The target is an Agenet domain-containing protein from asterids: MGFKRGDVIEVASKDEGFVGSYYEAIVVCQPLKKDYIVQYKTLMRDDHSGPLTEFVTLDELRPVPPEIPVSRFDVHDRVDAYSNDGWWVGKITGKIGATYFVYFELSGDECGYGISDLRVHQDWADGKWICSKEGAISV

The starting design is a 65-residue minibinder: NDEPLSEKERYILTTAFRDAIGEIGPDDAESVLESAKRRSRVKGELIEEVYEEELAKARAREAAQ

This is the structural model for those sequences.
Amino acid sequence: MGFKRGDVIEVASKDEGFVGSYYEAIVVCQPLKKDYIVQYKTLMRDDHSGPLTEFVTLDELRPVPPEIPVSRFDVHDRVDAYSNDGWWVGKITGKIGATYFVYFELSGDECGYGISDLRVHQDWADGKWICSKEGAISV
Amino acid sequence: NDEPLSEKERYILTTAFRDAIGEIGPDDAESVLESAKRRSRVKGELIEEVYEEELAKARAREAAQ
């Protein structure tokens, strides 16, 4: 099971500071059986000379998850919140008006998001998507 | 683990890195080096050795143009 050049994927980097995030990238090449070089869609090099290119391992890669439309989130739902040009895993802690509050376990931060900046969290394991929101129904 | 690379594994690694560096260019390849070492900790020293050699060769070829 693997990816090929040109595949659009998400990187779940194990680098310090990126654990708990997903950033979209394109596979550039596969130097070794379980090793890939990818170019990020949004992350840039520190010198801003161009998109960041990075060596990653197969266990840091996943396909782009399918869209799961929802009309709302409930407290304790696992979500990905779009922030800093990527998706960050958190948990819904509440809602005030149109703003959902999301707690990020690794940083201890809690921030507010509109529903358009949230998606149902999904895990990629053993070649399968696992939806964390049971009973999620198409709107 | 400290398992040494076989002659076949070293050849495959050299070829793979040369091809990758040629495709992305030496500037991008240099930026990739640190992430490669972090991702391949078991073989990090060997990856650094082979990858840096291939990068240096690519830099030399570019400078000779």

The site centers on the target strand from T53 to T57, with hydrophobic surface supplied by F55, I37 and the loop residues P31, L32 and L52. The target's charged residues here include R5 and R45 and the acidic D15, D35, E54 and E60. At the start, binder helix 1 lies against target P31 and L32, while helix 2 runs along the strand. Every binding call below rests on scoring a predicted interface, so structures and outcomes alike are computed rather than measured.

All mutations are in the binder. Each variant is made from, and compared with, the best design so far, which I call the reference.

The first variant is E23I, which replaces a helix 1 glutamate that forms a salt bridge with target R5. The mutant should bind the target about as well as the reference does. The isoleucine only grazes target R5, V28 and C29, which suggests that the bridge is worth little here or that the light contacts make up for it. The starting design remains the reference.

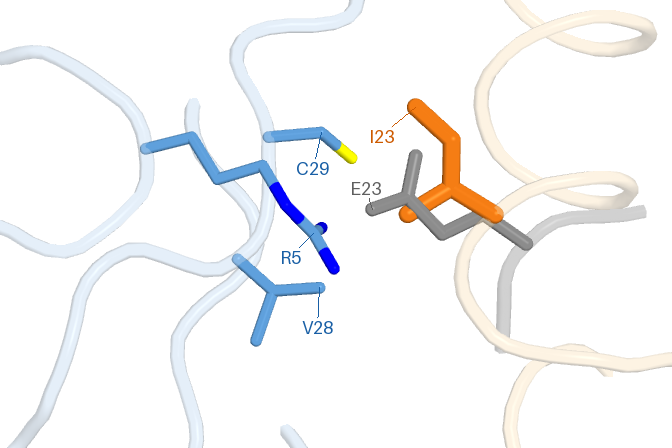
E23I beside target R5, V28 and C29, with the old side chain in gray, the new one in orange and target residues in blue. In every panel, a dashed line is a polar contact in that particular model; the description keeps to bonds found in a majority of the models.

R39M changes a helix 2 arginine that hydrogen bonds to target S13, pairs with target D15, E54 and E60, and lies against target F55, V56 and T57. If tested, it should come out behind the reference. The prediction no longer places the binder with confidence. Methionine keeps a long, flexible side chain but has no charge to offer the acidic cluster, which is the likely problem.

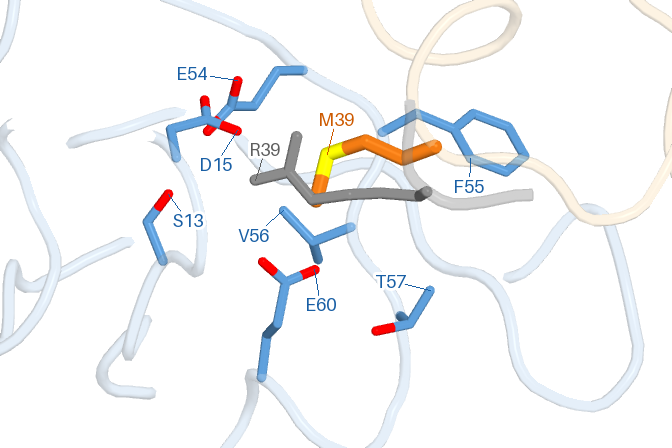
R39M with target S13, D15, E54, F55 and E60.

R39N puts a short amide in place of the same arginine and its salt bridges. Carrying it, the binder is predicted to attach less firmly. Again no reliable binding mode emerges. Neither a nonpolar nor a neutral polar substitute holds up, so the position probably needs positive charge at the end of a long side chain.

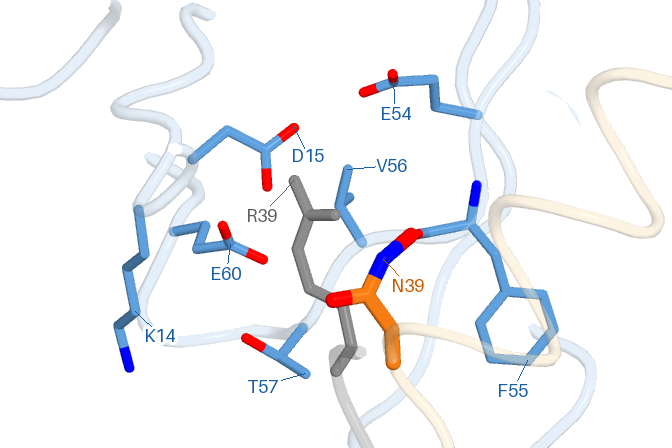
R39N with target K14, D15, E54, F55 and E60.

One turn back along helix 2, S35V replaces a serine that sits against target E54 and F55 and hydrogen bonds to the backbone of the latter. As modeled, the mutation appears to impair binding. The binder's placement becomes uncertain, plausibly because valine removes the hydroxyl and brings a branched side chain close to the strand.

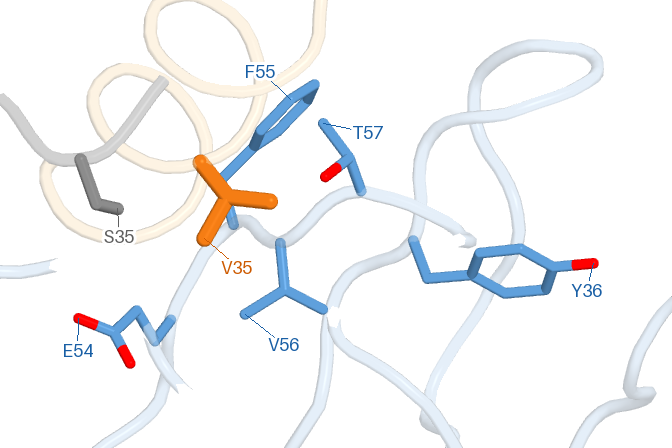
S35V laid onto the reference pose, near target Y36, E54, F55 and V56.

S35L exchanges that strand-bound serine for a longer aliphatic residue. With it in place, the binder is predicted to underperform the reference. The model settles on no trustworthy complex. Leucine suits a helix better than valine does, so helix propensity is unlikely to explain both results, whereas added bulk and a lost hydrogen bond could.

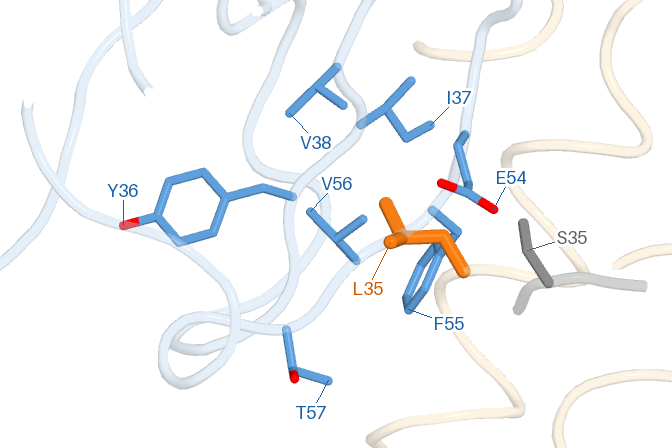
S35L laid onto the reference pose, near target Y36, I37, E54 and F55.

A36L enlarges the neighboring alanine, whose methyl group rests on target F55. This variant's predicted engagement with the target likely fades. There is no dependable pose to inspect, but my reading is that the helix passes too close to the aromatic ring to fit a leucine.

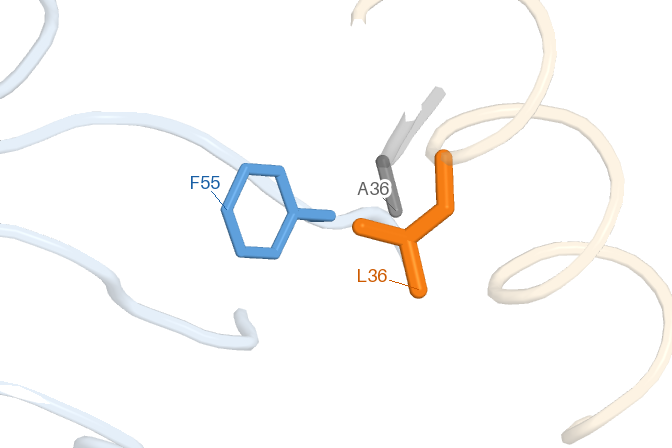
A36L beside target F55.

S40Y sits in the loop after helix 2, where the serine makes no consistent contact with the target. The mutant should bind less avidly than the reference. Its docking is unresolved, and the old contacts don't explain the result. The turn may simply accommodate a large ring poorly.

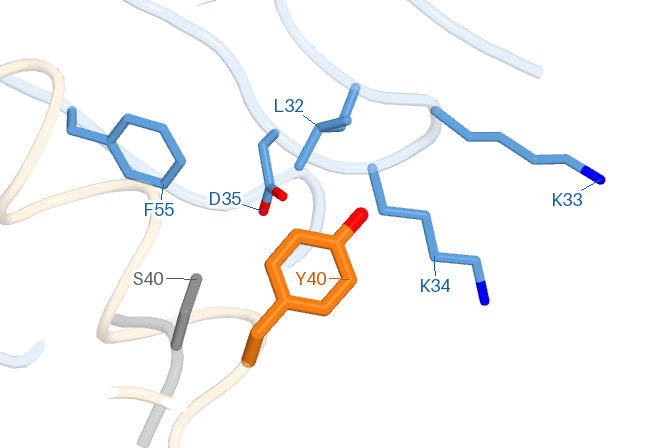
S40Y laid onto the reference pose, near target L32, K33, K34, D35 and F55.

S35F puts an aromatic ring where the serine bonds to the backbone of target F55. If tested, it should trail the reference. As with valine and leucine, no convincing pose is found. All three are larger than serine and lack its hydroxyl, so size and hydrogen bonding can't be separated as causes. The reference is still the starting design.

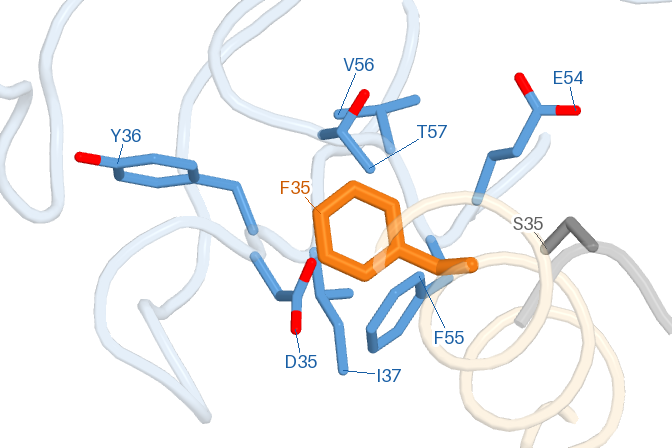
S35F laid onto the reference pose, near target Y36, I37, E54 and F55.

A16S+K43Y changes a helix 1 alanine that touches target P31 and a helix 3 lysine with no steady partner on the target. Carrying both, the binder is predicted to attach far more firmly. Binder S16 still rests on target P31, while binder Y43 packs against target L32, D35 and F55 and hydrogen bonds to that aspartate.

Contacts shift elsewhere too: binder I12 meets target L32 and binder D28 meets target T53, while binder F17 leaves target P31 and binder V32 leaves target F55. Tyrosine is an attractive explanation, since its ring can cover hydrophobic surface while its hydroxyl serves a carboxylate, but neither mutation is tested alone. Both go forward in the new reference.

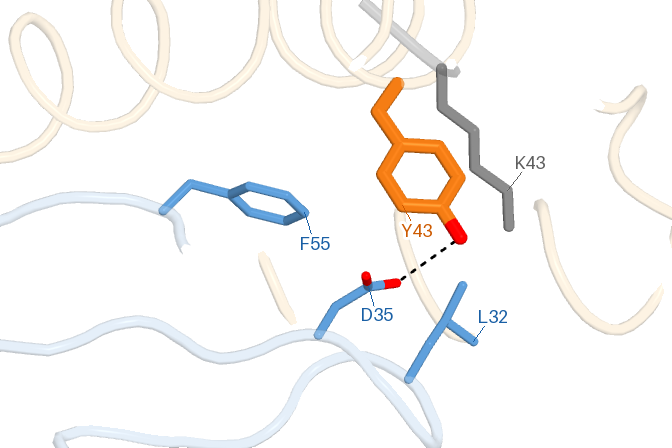
K43Y with target L32, D35 and F55, the old binder laid onto the new pose.

E9R reverses the charge of a helix 1 glutamate that just brushes target L32. In the model, this appears to impair binding. The arginine finds no lasting contact, and binder I12 loses its packing against target L32. The change may disturb how this end of the helix sits, and E9 stays.

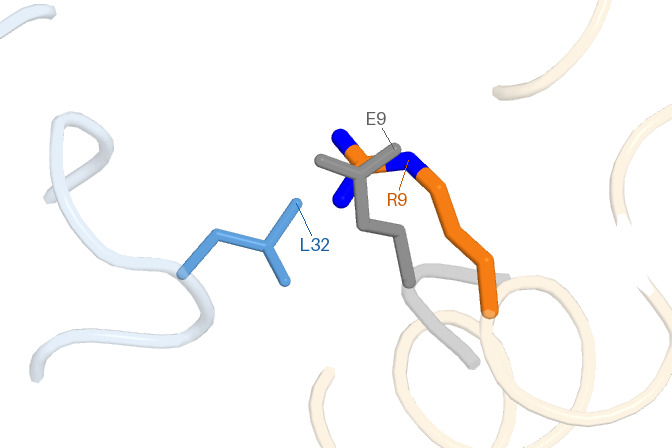
E9R beside target L32.

S31T adds a methyl group to a helix 2 serine that hydrogen bonds to the backbone of target T53. With it in place, the binder is predicted to outbind the reference. Threonine keeps the bond and also packs against target L52, and binder F17 now touches target P31 and F55. The likely benefit is extra nonpolar contact at no cost to the hydroxyl. T31 is carried forward.

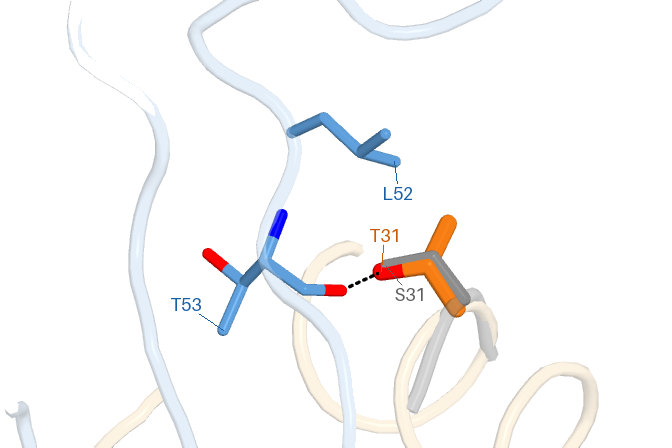
S31T with target L52 and T53.

E23Y replaces a glutamate that, in this reference, only lightly touches target R5. The variant's predicted engagement fades sharply. The binder can't be placed reliably. Isoleucine is tolerated here in the starting design, so the bulky ring is a more plausible culprit than the missing charge, although the backgrounds differ.

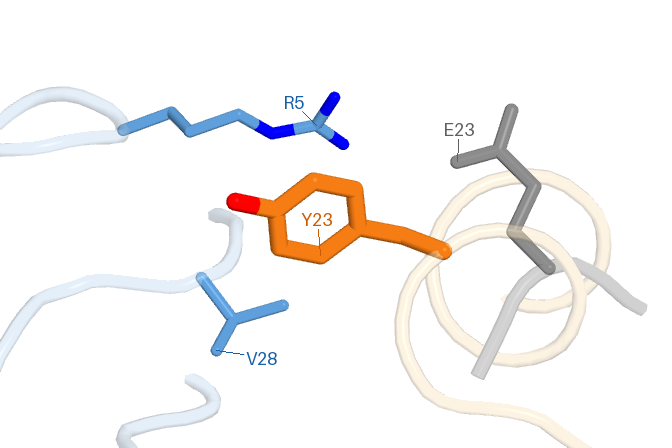
E23Y near target R5 and V28.

I12E puts an acid on helix 1, replacing an isoleucine that has no steady target contact in the current reference. The mutant should bind the target more avidly. The glutamate merely skims target P31 and L32, while binder F17 loses its packing with target P31 and F55, and binder Y43 its packing with target L32. These contacts don't explain the gain, though a partly exposed position may suit a charged residue. E12 joins the reference.

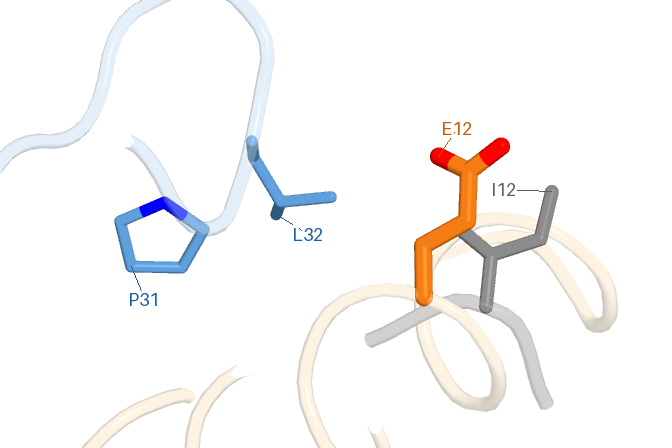
I12E near target P31 and L32.

E23R+R38E reverses two charges. Here binder E23 pairs with target R5, and binder R38, on helix 2, pairs with target D15 and E54. If tested, the double mutant should come out behind the reference. Binder R23 now lies near target R5 and binder E38 near target D15, and binder R39 loses its hydrogen bond to target S13. The binder's net charge is unchanged, so local repulsion is the likely cause, though neither mutation can be singled out.

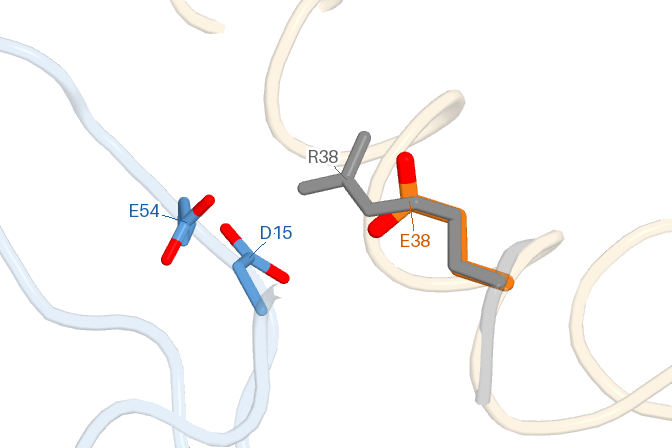
R38E with target D15 and E54.

L5W enlarges a leucine in the binder's N-terminal loop that makes glancing contact with target L32. Carrying it, the binder is expected to attach less firmly. Tryptophan makes the same marginal contact, so its extra surface seems to buy nothing, but the contacts don't show why it hurts.

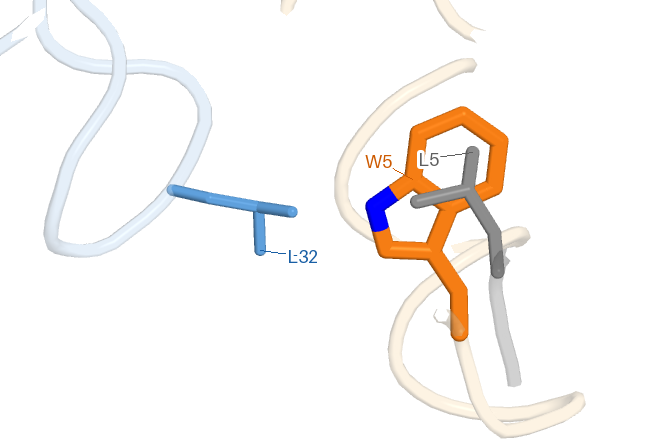
L5W beside target L32.

E12Y swaps the glutamate at the edge of target P31 and L32 for an aromatic residue. The modeled change appears to weaken binding. Tyrosine touches those two residues just as lightly, and binder Y43 regains its packing against target L32. Glutamate is thus preferred over both isoleucine and tyrosine, which fits a position facing mostly solvent.

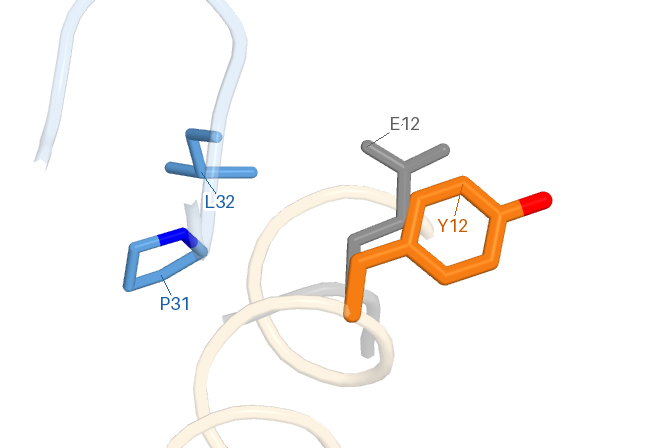
E12Y near target P31 and L32.

E9S+R38N neutralizes both the glutamate that brushes target L32 and the arginine that bridges target D15 and E54. With the pair in place, the binder is predicted to underperform the reference by a wide margin. Binder S9 has no stable contact and binder N38 scarcely reaches target D15, although binder Y43 again meets target L32. The lost salt bridges are a natural suspect, but position 9 is also sensitive on its own, so both mutations may contribute.

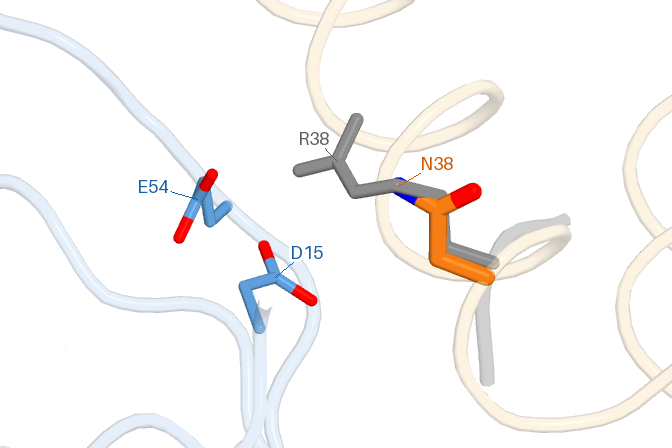
R38N with target D15 and E54.

V32I adds one carbon to a helix 2 valine nestled against target I37, T53 and E54. The variant's computed engagement likely fades. Isoleucine keeps the first two contacts and loses target E54, while binder L13 comes off target L32 and binder D27 off target R45. Losses this far apart suggest that a little extra bulk shifts the whole binder, and V32 stays.

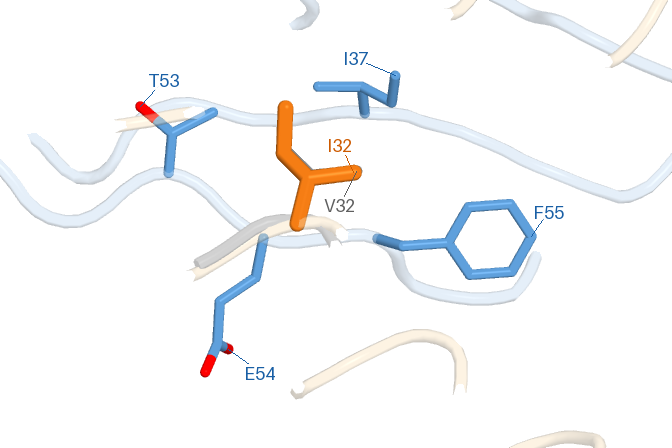
V32I with target I37, T53, E54 and F55.

P26F replaces a proline at the start of helix 2 that makes no regular contact with the target. The mutant should bind more avidly than the reference. Phenylalanine makes no such contact either, and binder D27 loses its packing against target R45, so the interface offers no explanation. An effect on the binder's own shape or internal packing is possible. F26 is kept.

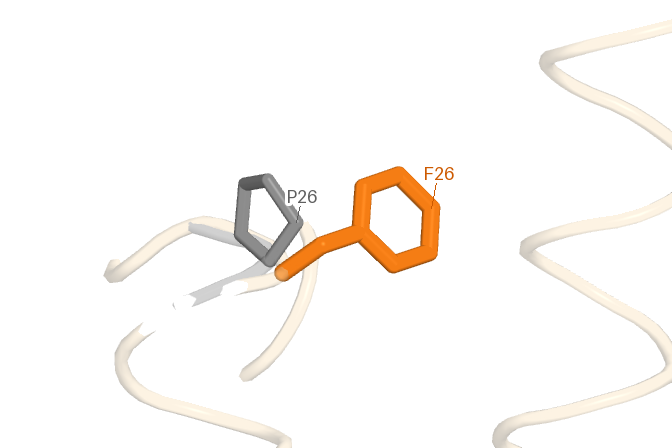
P26F, with no target residue close enough to be drawn.

The best design overall is I12E+A16S+P26F+S31T+K43Y, which has a confidently modeled interface and is predicted to bind far better than the start: NDEPLSEKERYELTTSFRDAIGEIGFDDAETVLESAKRRSRVYGELIEEVYEEELAKARAREAAQ

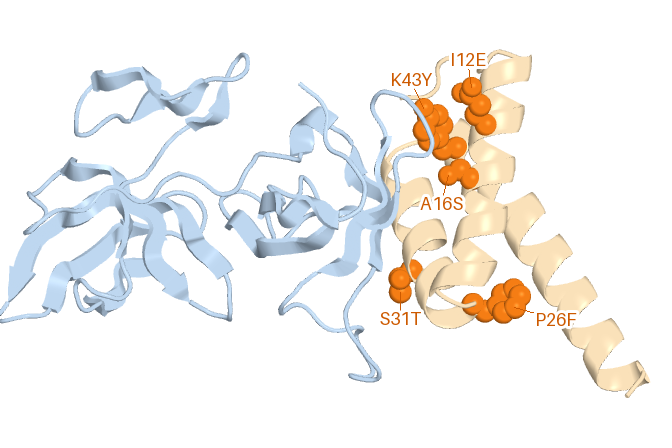
The final complex, with the target in pale blue, the binder in pale orange and the side chains that differ from the start as orange spheres.

For this target, the predictions favor a helix held close to the T53 to F55 strand by compact side chains. Binder T31 and S35 offer hydroxyls to the target backbone, with threonine also reaching target L52, while binder V32 and A36 fit against target I37 and F55 respectively. Around that core they favor complementary charge: binder R38 and R39 facing the target's D15, E54 and E60 cluster. Binder D28 also pairs with target R45, though it is never varied, and the bridge from binder E23 to target R5 looks dispensable in the starting design.

On the target's P31, L32 and F55 surface, the favored design uses binder E9, L13, S16, Y43 and I47, with the tyrosine also bonding to target D35. The largest predicted gain comes from S16 and Y43 as a pair. Glutamate at binder position 12 and phenylalanine at 26 are preferred for reasons the contacts don't reveal. The predictions argue against larger side chains at binder positions 32, 35 and 36, against giving up the helix 2 arginines or setting like charges face to face, and against arginine at 9, tryptophan at 5 or tyrosine at 12, 23 or 40.